A binder for this site has to satisfy two kinds of surface at once. One is greasy, formed by Ile64, Trp66 and Val69. The other is polar and charged, with Asp68, Lys71, Asp72, Glu75 and Arg76 along a helix and Asp82 on a nearby loop. Aliphatic and aromatic side chains suit the first; hydrogen bonds and matched charges suit the second. The question at each position is which demand dominates.

The target is a bacterial capsular biosynthesis protein, possibly shown here as a single domain. The binder is an antibody Fv with two chains, VH and VL, each numbered sequentially from its own first residue.

Target: MMDSFKEGGKKFVFDIDGVIALKREDLDYSQAQPNEKMIRIINALHDMGNTIALFTARGYVTGIDWSDVTKDQMERWGVKYDKLIMGKPNADYYVDDKNLNVEQLYDIFEE

Starting design: VH: EVQLVESGGGLVKPGGSLRLSCAASGYNIENYSTHWVRQAPGKGLEWIGYIFADTGYTHYNEKFKTRFTISVDKAKNSAYLQMNSLRAEDTAVYYCTRKHFNGFAFAYWGQGTLVTVSS VL: DIQMTQSPSSLSASVGDRVTITCRASEDIKGEVAWYQQKPGKVPKLLIYDASTLQTGVPSRFSGTGSGTDYTLTISSLQPEDVATYFCQQTWRFPSTFGQGTKLEIK

Co-folded model of the target and the binder:
Amino acid sequence: MMDSFKEGGKKFVFDIDGVIALKREDLDYSQAQPNEKMIRIINALHDMGNTIALFTARGYVTGIDWSDVTKDQMERWGVKYDKLIMGKPNADYYVDDKNLNVEQLYDIFEE
Amino acid sequence: EVQLVESGGGLVKPGGSLRLSCAASGYNIENYSTHWVRQAPGKGLEWIGYIFADTGYTHYNEKFKTRFTISVDKAKNSAYLQMNSLRAEDTAVYYCTRKHFNGFAFAYWGQGTLVTVSS
Amino acid sequence: DIQMTQSPSSLSASVGDRVTITCRASEDIKGEVAWYQQKPGKVPKLLIYDASTLQTGVPSRFSGTGSGTDYTLTISSLQPEDVATYFCQQTWRFPSTFGQGTKLEIK
């Protein structure tokens, strides 16, 4: 796994809040702060020739369209990505056989 | 039914100010961004900026940032474009828009309001 | 800012003709292209978004294709009611920018 995505040509789907953005207690995503470590990792993956999609639950519960603010924020933070996807179902847990957690990525990139 | 209605256009002298209104109906403006776009006579379309009504967050095209201000009144379900220091080149039809929920394109347009800047 | 270069600036075609209009972006816009129709004296109407997705209520003779920097709007069989100016828009980066338009007339 580790060596294969350093070759490029893989597709990654990243969550935003708690991954690219530091987790917040409230739902005011306009106040979110960047996770600089994760942004460096995402940009490195993109520079290696991987496709990066962002997939967020922002606004799922409330019905509020956070897409412009989110795009603006990713542009301001310099996140290299290929697609922003809204409408991730809000959930307490996500279970997936292809999952990487944040700590695994930090270990791989020695952050 | 989603509707947007602009008002407040008219004739104004160079250096003057004008405030345009965008009345939204059929949806809650608080849940969406409202964008302003203009079209000079016989010309193409030009994006001015947006306001995200829930928080008041704005982003402007740098061309307009010093002279134009976008605001919202959630209670009236309306957005506004304040235009100051108007010039002849600001003569245009001004639209408010709302984008498609599943993308970034503008699915909903008002009928526009004409602003004419002339001596 | 991303420049959108639209061509041709005008064209005339006969009813039933296949019509194509192109847009070139100054950089990769990731398929974030919209196409609008504006009839004389009317407001712009969304036809296509995300390069190829047809807006609800738009006739199926309209289609969009493209990727990277090059995008095309096609009318498969021109109808008299298609007389309009057509605009492309990139929605990938702020400020959002538009092509200068293509005026379509019937011969």

All structures and all binding outcomes below are computed; none has been measured.

In the starting model, VH Phe52 covers the greasy patch, VH Tyr50 and Tyr57 reach the helix, and VH Lys99 pairs with target Asp68. On the other chain, VL Phe94 packs against the helix while VL Lys30 pairs with target Asp82. Each design below changes the reference, meaning the best design so far.

## Design 1: VH position 52, Phe to Leu

The substitution is VH p.Phe52Leu, and the modelled interaction gets stronger. This design becomes the reference. Phe52 packs on target Ile64, Trp66 and Val69, and Leu52 keeps all three contacts. Around it, VH Asp54 now packs on Ile64, and VH Tyr57 reaches Ser30 and Val69. A likely reason is that the smaller leucine stays greasy while leaving its neighbors more room.

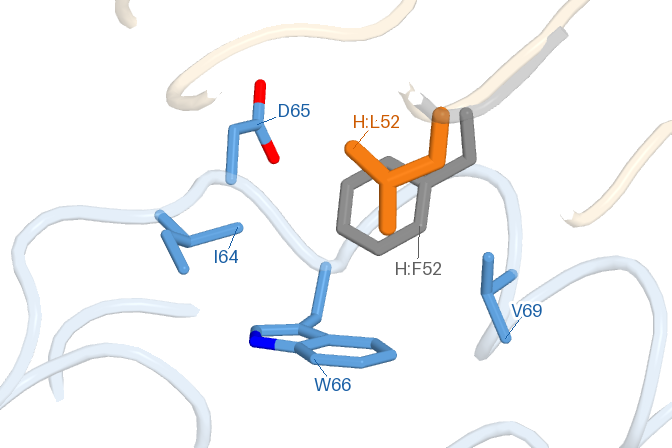
VH p.Phe52Leu beside target Ile64, Asp65, Trp66 and Val69, with the old side chain in gray, the new one in orange and the target's residues in blue. The close-ups each come from a single predicted structure, whose polar contacts are dashed; the text counts only contacts that most of the models share.

## Design 2: VH position 50, Tyr to Arg

With VH p.Tyr50Arg, the complex is predicted to be strongly destabilized, so the reference stays. Tyr50 packs on target Asp68, hydrogen-bonds to that residue's backbone and also hydrogen-bonds to Asp72. Arg50 retains only the packing on Asp68. Nearby, VH Leu52 loses Val69, Tyr57 loses Ser30 and His59 no longer packs on Asp72. Positive charge looks sensible beside two aspartates, but here it apparently does not replace tyrosine's combination of ring and hydroxyl.

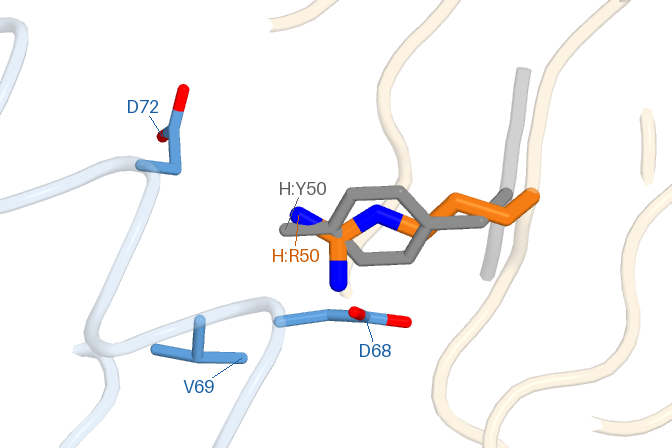
VH p.Tyr50Arg with target Asp68, Val69 and Asp72.

## Design 3: VL positions 30, 91 and 92

Three VL substitutions arrive together: p.Lys30Leu, p.Thr91Glu and p.Trp92Gln. The result is a large predicted loss, and the reference is kept. Before the change, Lys30 forms a salt bridge with target Asp82, Thr91 hydrogen-bonds to Lys71 through its own backbone, and Trp92 packs on Tyr81 and Asp82. The model of the new design does not settle on a reliable binding arrangement, so its contacts cannot be read. Losing the positive charge opposite Asp82 may contribute, but the three effects cannot be separated.

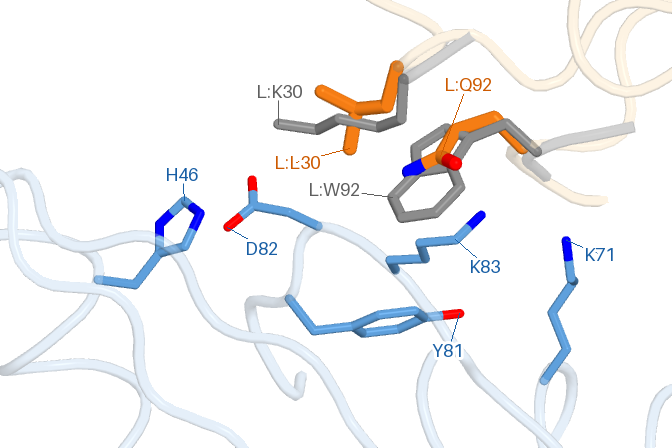
VL p.Trp92Gln and p.Lys30Leu, laid onto the earlier design's pose, with target His46, Lys71, Tyr81, Asp82 and Lys83.

## Design 4: VH position 50, Tyr to Leu

VH p.Tyr50Leu brings another large predicted loss, and the reference does not change. Tyr50's packing on Asp68 and its hydrogen bonds to Asp68 and Asp72 are the contacts at stake. No trustworthy placement emerges for the leucine version, so what replaces them is unknown. Leucine is greasy but cannot hydrogen-bond through its side chain, a plausible handicap next to two aspartates.

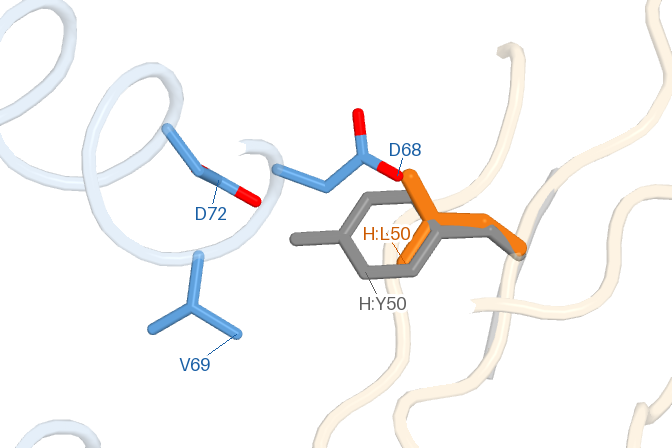
VH p.Tyr50Leu, laid onto the earlier design's pose, with target Asp68, Val69 and Asp72.

## Design 5: VL position 94, Phe to Leu

For VL p.Phe94Leu, the modelled interaction gets much weaker; the reference stands. Phe94 packs on target Asp68, Lys71 and Asp72, and its backbone hydrogen-bonds to Glu75. Leu94 makes only faint contact with Asp72 and Glu75. Two new contacts appear elsewhere, VH Asn31 with Gly63 and a salt bridge from VL Asp50 to Lys83, yet they do not compensate. The smaller, non-aromatic side chain probably covers too little of the helix.

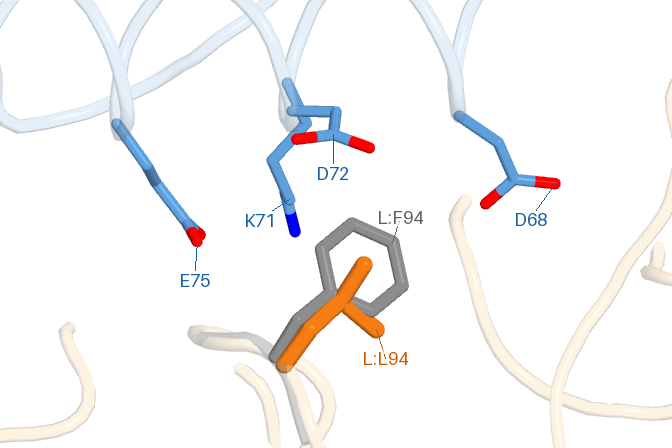
VL p.Phe94Leu with target Asp68, Lys71, Asp72 and Glu75.

## Design 6: VH positions 31, 57 and 59

This design combines VH p.Asn31Asp, p.Tyr57Trp and p.His59Leu. It is predicted to destabilize the complex severely and is not carried forward. In the reference, Asn31 shares a backbone-to-backbone hydrogen bond with target Asp65. Tyr57 packs on Ser30, Val69 and Asp72 and hydrogen-bonds to Asp72 and Arg76, while His59 packs on and hydrogen-bonds to Asp72. The new interface is not modelled with confidence. Replacing His59 with leucine removes a polar partner for Asp72, a possible factor, though no single substitution can be blamed.

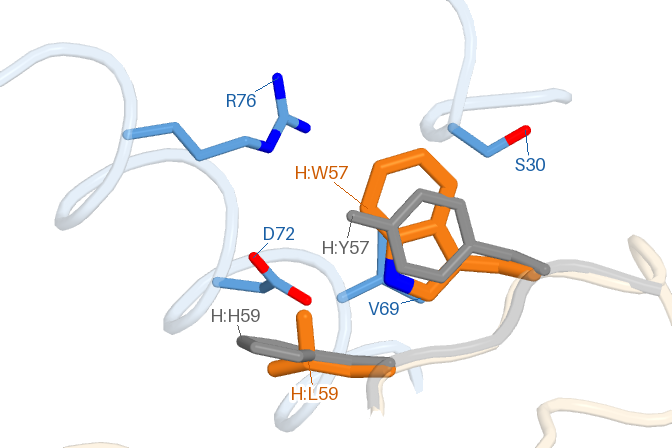
VH p.Tyr57Trp and p.His59Leu, laid onto the earlier design's pose, with target Ser30, Val69, Asp72 and Arg76.

## Design 7: VH position 52, Leu to Val

VH p.Leu52Val gives a large predicted loss, leaving the reference in place. Leu52 packs on target Ile64, Trp66 and Val69; Val52 only grazes Trp66 and Val69 and misses Ile64. The disturbance spreads: VH Tyr32 loses Asp65, Tyr50 loses its hydrogen bond to Asp72, and Tyr57 no longer packs on Asp72. Valine is just as greasy in character but shorter, so reach is the likely problem.

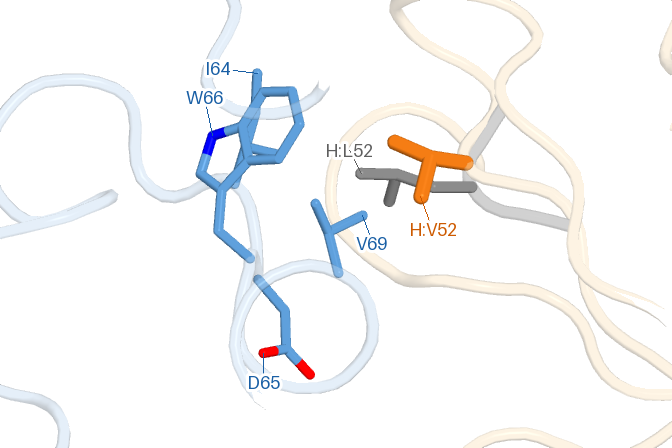
VH p.Leu52Val with target Ile64, Asp65, Trp66 and Val69.

## Design 8: VH position 54, Asp to Tyr

The change is VH p.Asp54Tyr, a predicted gain, and this design is the new reference. Asp54 packs on target Ile64 alone. Tyr54 packs on both Ile64 and Trp66, and neighboring VH Thr55 picks up a contact with Asp28. An aromatic ring plausibly suits this greasy patch better than a small charged side chain does.

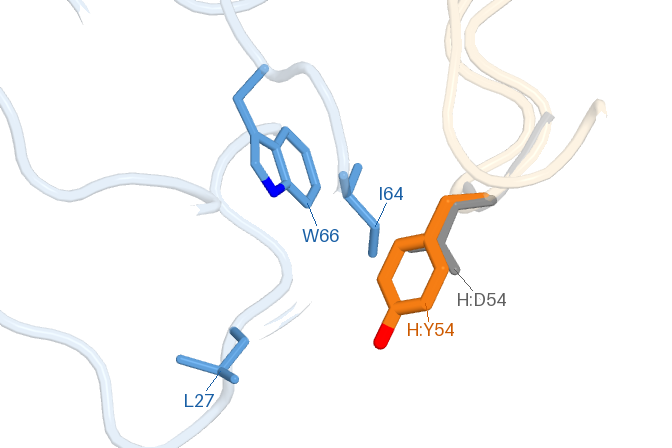
VH p.Asp54Tyr with target Leu27, Ile64 and Trp66.

## Design 9: VH position 52, Leu to Ile

When VH p.Leu52Ile is made, the modelled interaction gets weaker, and the reference is retained. Ile52 still packs on target Trp66 and Val69 but gives up Ile64. VH Asn31 also loses Ile64, and Tyr57 loses Val69. Leucine and isoleucine have the same number of atoms and similar greasiness, so the difference presumably lies in where the side chain branches.

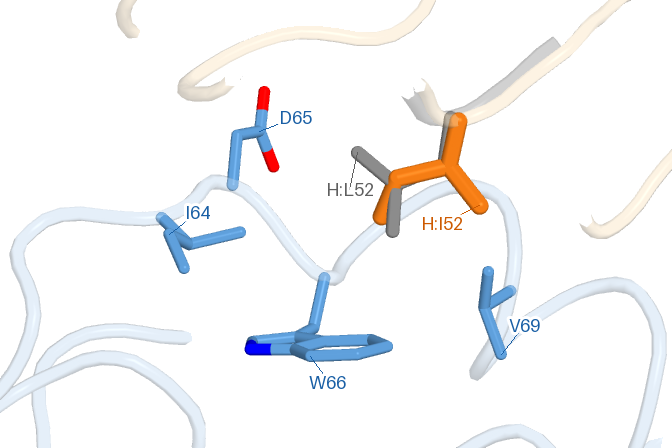
VH p.Leu52Ile with target Ile64, Asp65, Trp66 and Val69.

## Design 10: VH positions 52, 54 and 55

Here VH p.Leu52Phe, p.Tyr54Ala and p.Thr55Val are made together. The outcome is a predicted loss, so the reference holds. Phe52 packs on target Ile64, Asp65, Trp66 and Val69, one residue more than Leu52. Ala54, however, has no lasting target contact, where Tyr54 covers Ile64 and Trp66. Val55 keeps Asp28 but loses Trp66, and VH Tyr57 loses Ser30. Alanine's small size may leave the patch exposed, but the substitutions are not isolated.

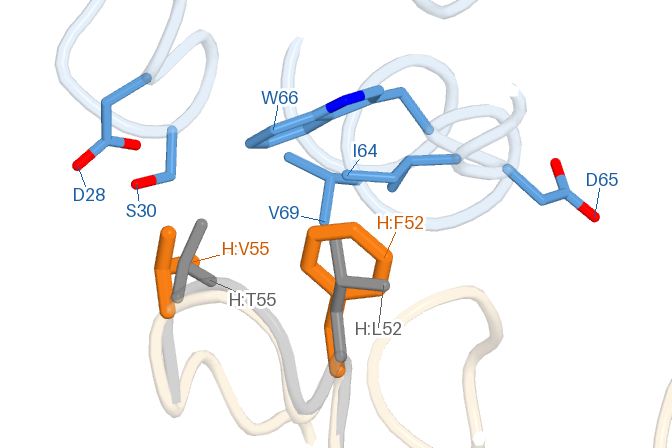
VH p.Leu52Phe and p.Thr55Val with target Asp28, Ser30, Ile64, Asp65, Trp66 and Val69.

## Design 11: VH position 104, Phe to Trp

VH p.Phe104Trp leaves predicted binding essentially unchanged, and the reference is not replaced. Phe104 packs on target Ser67 and Lys71. Trp104 keeps both, adds Leu84, and gains a side-chain hydrogen bond to the backbone of Ser67. The contacts do not explain why these additions bring no benefit. Either large aromatic ring seems acceptable here.

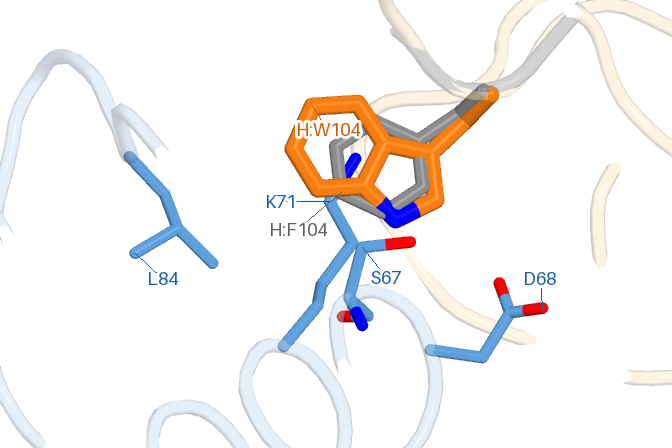
VH p.Phe104Trp with target Ser67, Asp68, Lys71 and Leu84.

## Design 12: VL position 94, Phe to Trp

VL p.Phe94Trp is predicted to destabilize the complex, and the reference remains. Trp94 packs on target Asp68, Asp72 and Glu75 and keeps the backbone hydrogen bond to Glu75, but it loses Lys71. Across the interface, VH Tyr50 and His59 both lose their hydrogen bonds to Asp72. The larger ring may disturb the fit around that aspartate.

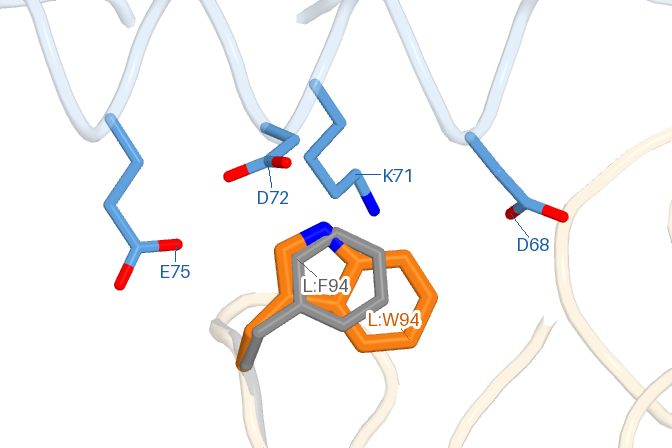
VL p.Phe94Trp with target Asp68, Lys71, Asp72 and Glu75.

## Design 13: VH positions 31 and 100, VL position 96

The substitutions are VH p.Asn31Gln, VH p.His100Glu and VL p.Ser96Arg. Together they give a predicted gain, and the design becomes the reference. Gln31 keeps the Asn31 contacts with target Ile64 and Asp65 and adds a side-chain hydrogen bond to the backbone of Gly63. Glu100 comes only marginally near Asp65. Arg96 forms a salt bridge with Asp68, where Ser96 has no steady contact. VH Phe101 now packs on Gly63, Ile64 and Asp65, although Tyr32 loses Asp65. Glutamine's longer polar side chain may help, but the gain belongs to the trio until its members are tested apart.

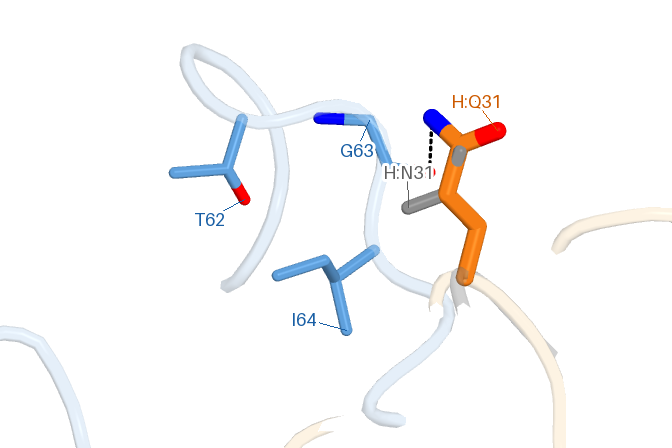
VH p.Asn31Gln with target Thr62, Gly63 and Ile64.

## Design 14: VH position 59, His to Asn

With VH p.His59Asn, predicted binding barely moves, and the reference is kept. His59 packs on target Asp72 and hydrogen-bonds to it; Asn59 does both as well. The shared ability to hydrogen-bond is a reasonable explanation for the tie.

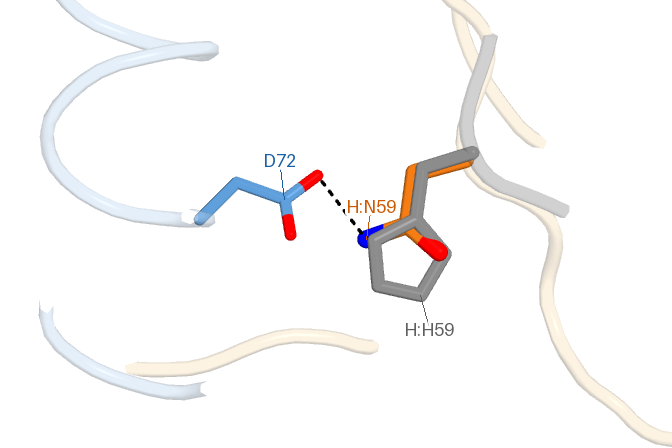
VH p.His59Asn with target Asp72.

## Design 15: VH position 101, Phe to Tyr

VH p.Phe101Tyr is predicted to bind about as well as the reference, which stays. Tyr101 preserves the packing on target Gly63, Ile64 and Asp65 and adds a side-chain hydrogen bond to the backbone of Gly59. The shared aromatic ring probably accounts for the similarity; why the extra bond brings no gain is not evident from the contacts.

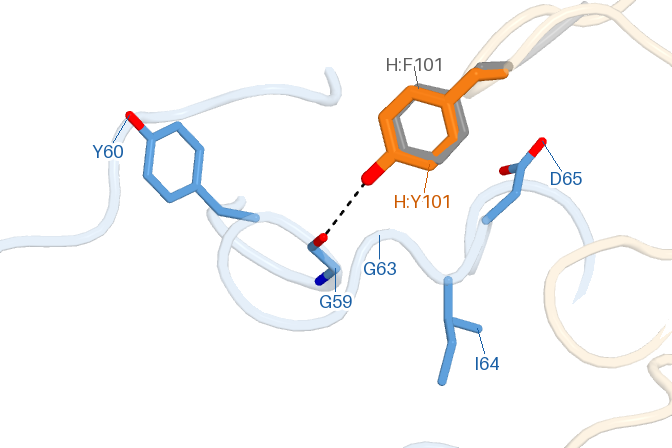
VH p.Phe101Tyr with target Gly59, Tyr60, Gly63, Ile64 and Asp65.

## Design 16: VH positions 50 and 52, VL position 96

This design carries VH p.Tyr50Ile, VH p.Leu52Gly and VL p.Arg96Tyr. The modelled interaction becomes far weaker, and the reference is unchanged. At risk are Tyr50's packing on Asp68 and hydrogen bond to Asp72, Leu52's hold on Ile64, Trp66 and Val69, and Arg96's salt bridge with Asp68. The replacement contacts are too uncertain to interpret. Glycine has no side chain with which to cover the greasy patch, a likely contributor, but the shares of the three substitutions remain unknown.

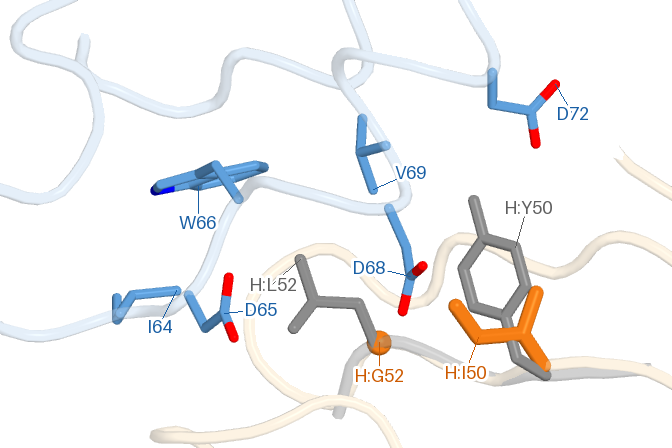
VH p.Leu52Gly and p.Tyr50Ile, laid onto the earlier design's pose, with target Ile64, Asp65, Trp66, Asp68, Val69 and Asp72.

## Design 17: VL position 96, Arg to Gln

VL p.Arg96Gln produces no clear predicted change, so the reference stays. Gln96 is uncharged and has no steady target contact, so the salt bridge to Asp68 disappears. VH Lys99 also stops packing on Asp68, and the backbone of VH Gly103 loses its hydrogen bond to Ser67. Despite these losses the prediction holds level, which suggests that the Arg96 salt bridge adds little on balance.

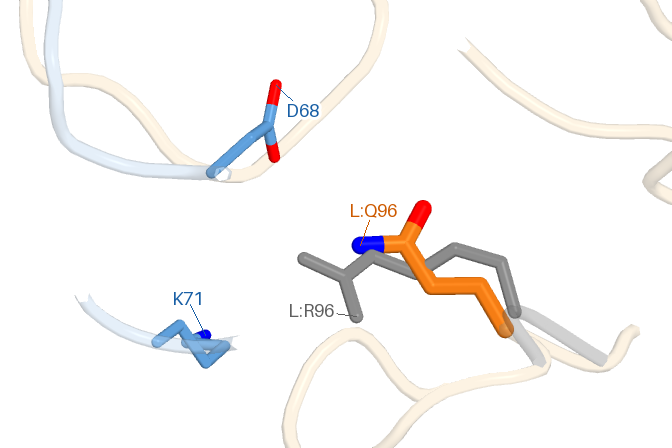
VL p.Arg96Gln with target Asp68 and Lys71.

## The overall best design

The best design overall is Design 13. Relative to the start it carries VH p.Asn31Gln, p.Phe52Leu, p.Asp54Tyr and p.His100Glu, plus VL p.Ser96Arg, and its predicted improvement over the start is large.

Final design: VH: EVQLVESGGGLVKPGGSLRLSCAASGYNIEQYSTHWVRQAPGKGLEWIGYILAYTGYTHYNEKFKTRFTISVDKAKNSAYLQMNSLRAEDTAVYYCTRKEFNGFAFAYWGQGTLVTVSS VL: DIQMTQSPSSLSASVGDRVTITCRASEDIKGEVAWYQQKPGKVPKLLIYDASTLQTGVPSRFSGTGSGTDYTLTISSLQPEDVATYFCQQTWRFPRTFGQGTKLEIK

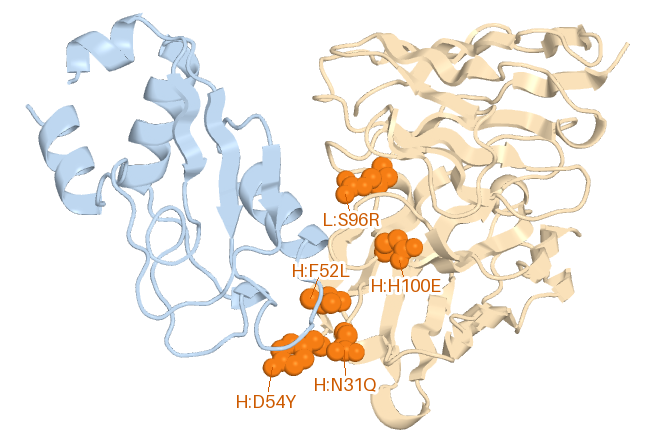
The whole final complex, with the target in pale blue, the binder in pale orange and the side chains that differ from the start as orange spheres.

## What this target wants from a binder

The predictions favor a close greasy fit over target Ile64, Trp66 and Val69. At VH 52, leucine does best: phenylalanine is weaker in the direct comparison, isoleucine loses ground and valine loses much more. At VH 54, tyrosine is favored over aspartate.

Along the helix, VH 50 calls for tyrosine, which can both pack and hydrogen-bond near Asp68 and Asp72; arginine and leucine each fare far worse. VL 94 wants phenylalanine, since leucine and tryptophan both weaken the prediction. At VH 59, a polar side chain that can hydrogen-bond to Asp72 serves well, whether histidine or asparagine.

Some positions are more forgiving. VH 104 accepts phenylalanine or tryptophan, VH 101 accepts phenylalanine or tyrosine, and VL 96 accepts arginine or glutamine. Glutamine at VH 31 belongs to a favorable trio, but its own share is unproven. VL Lys30 and Trp92 and VH Tyr57 make sensible contacts and are prudent to keep, though they are changed only in groups.

What to avoid, on these predictions, is trimming the side chain at VH 52, trading VH Tyr50 for charge or plain grease, and resizing VL Phe94. Nor should new contacts be taken as proof of improvement: several designs gain them without any predicted benefit.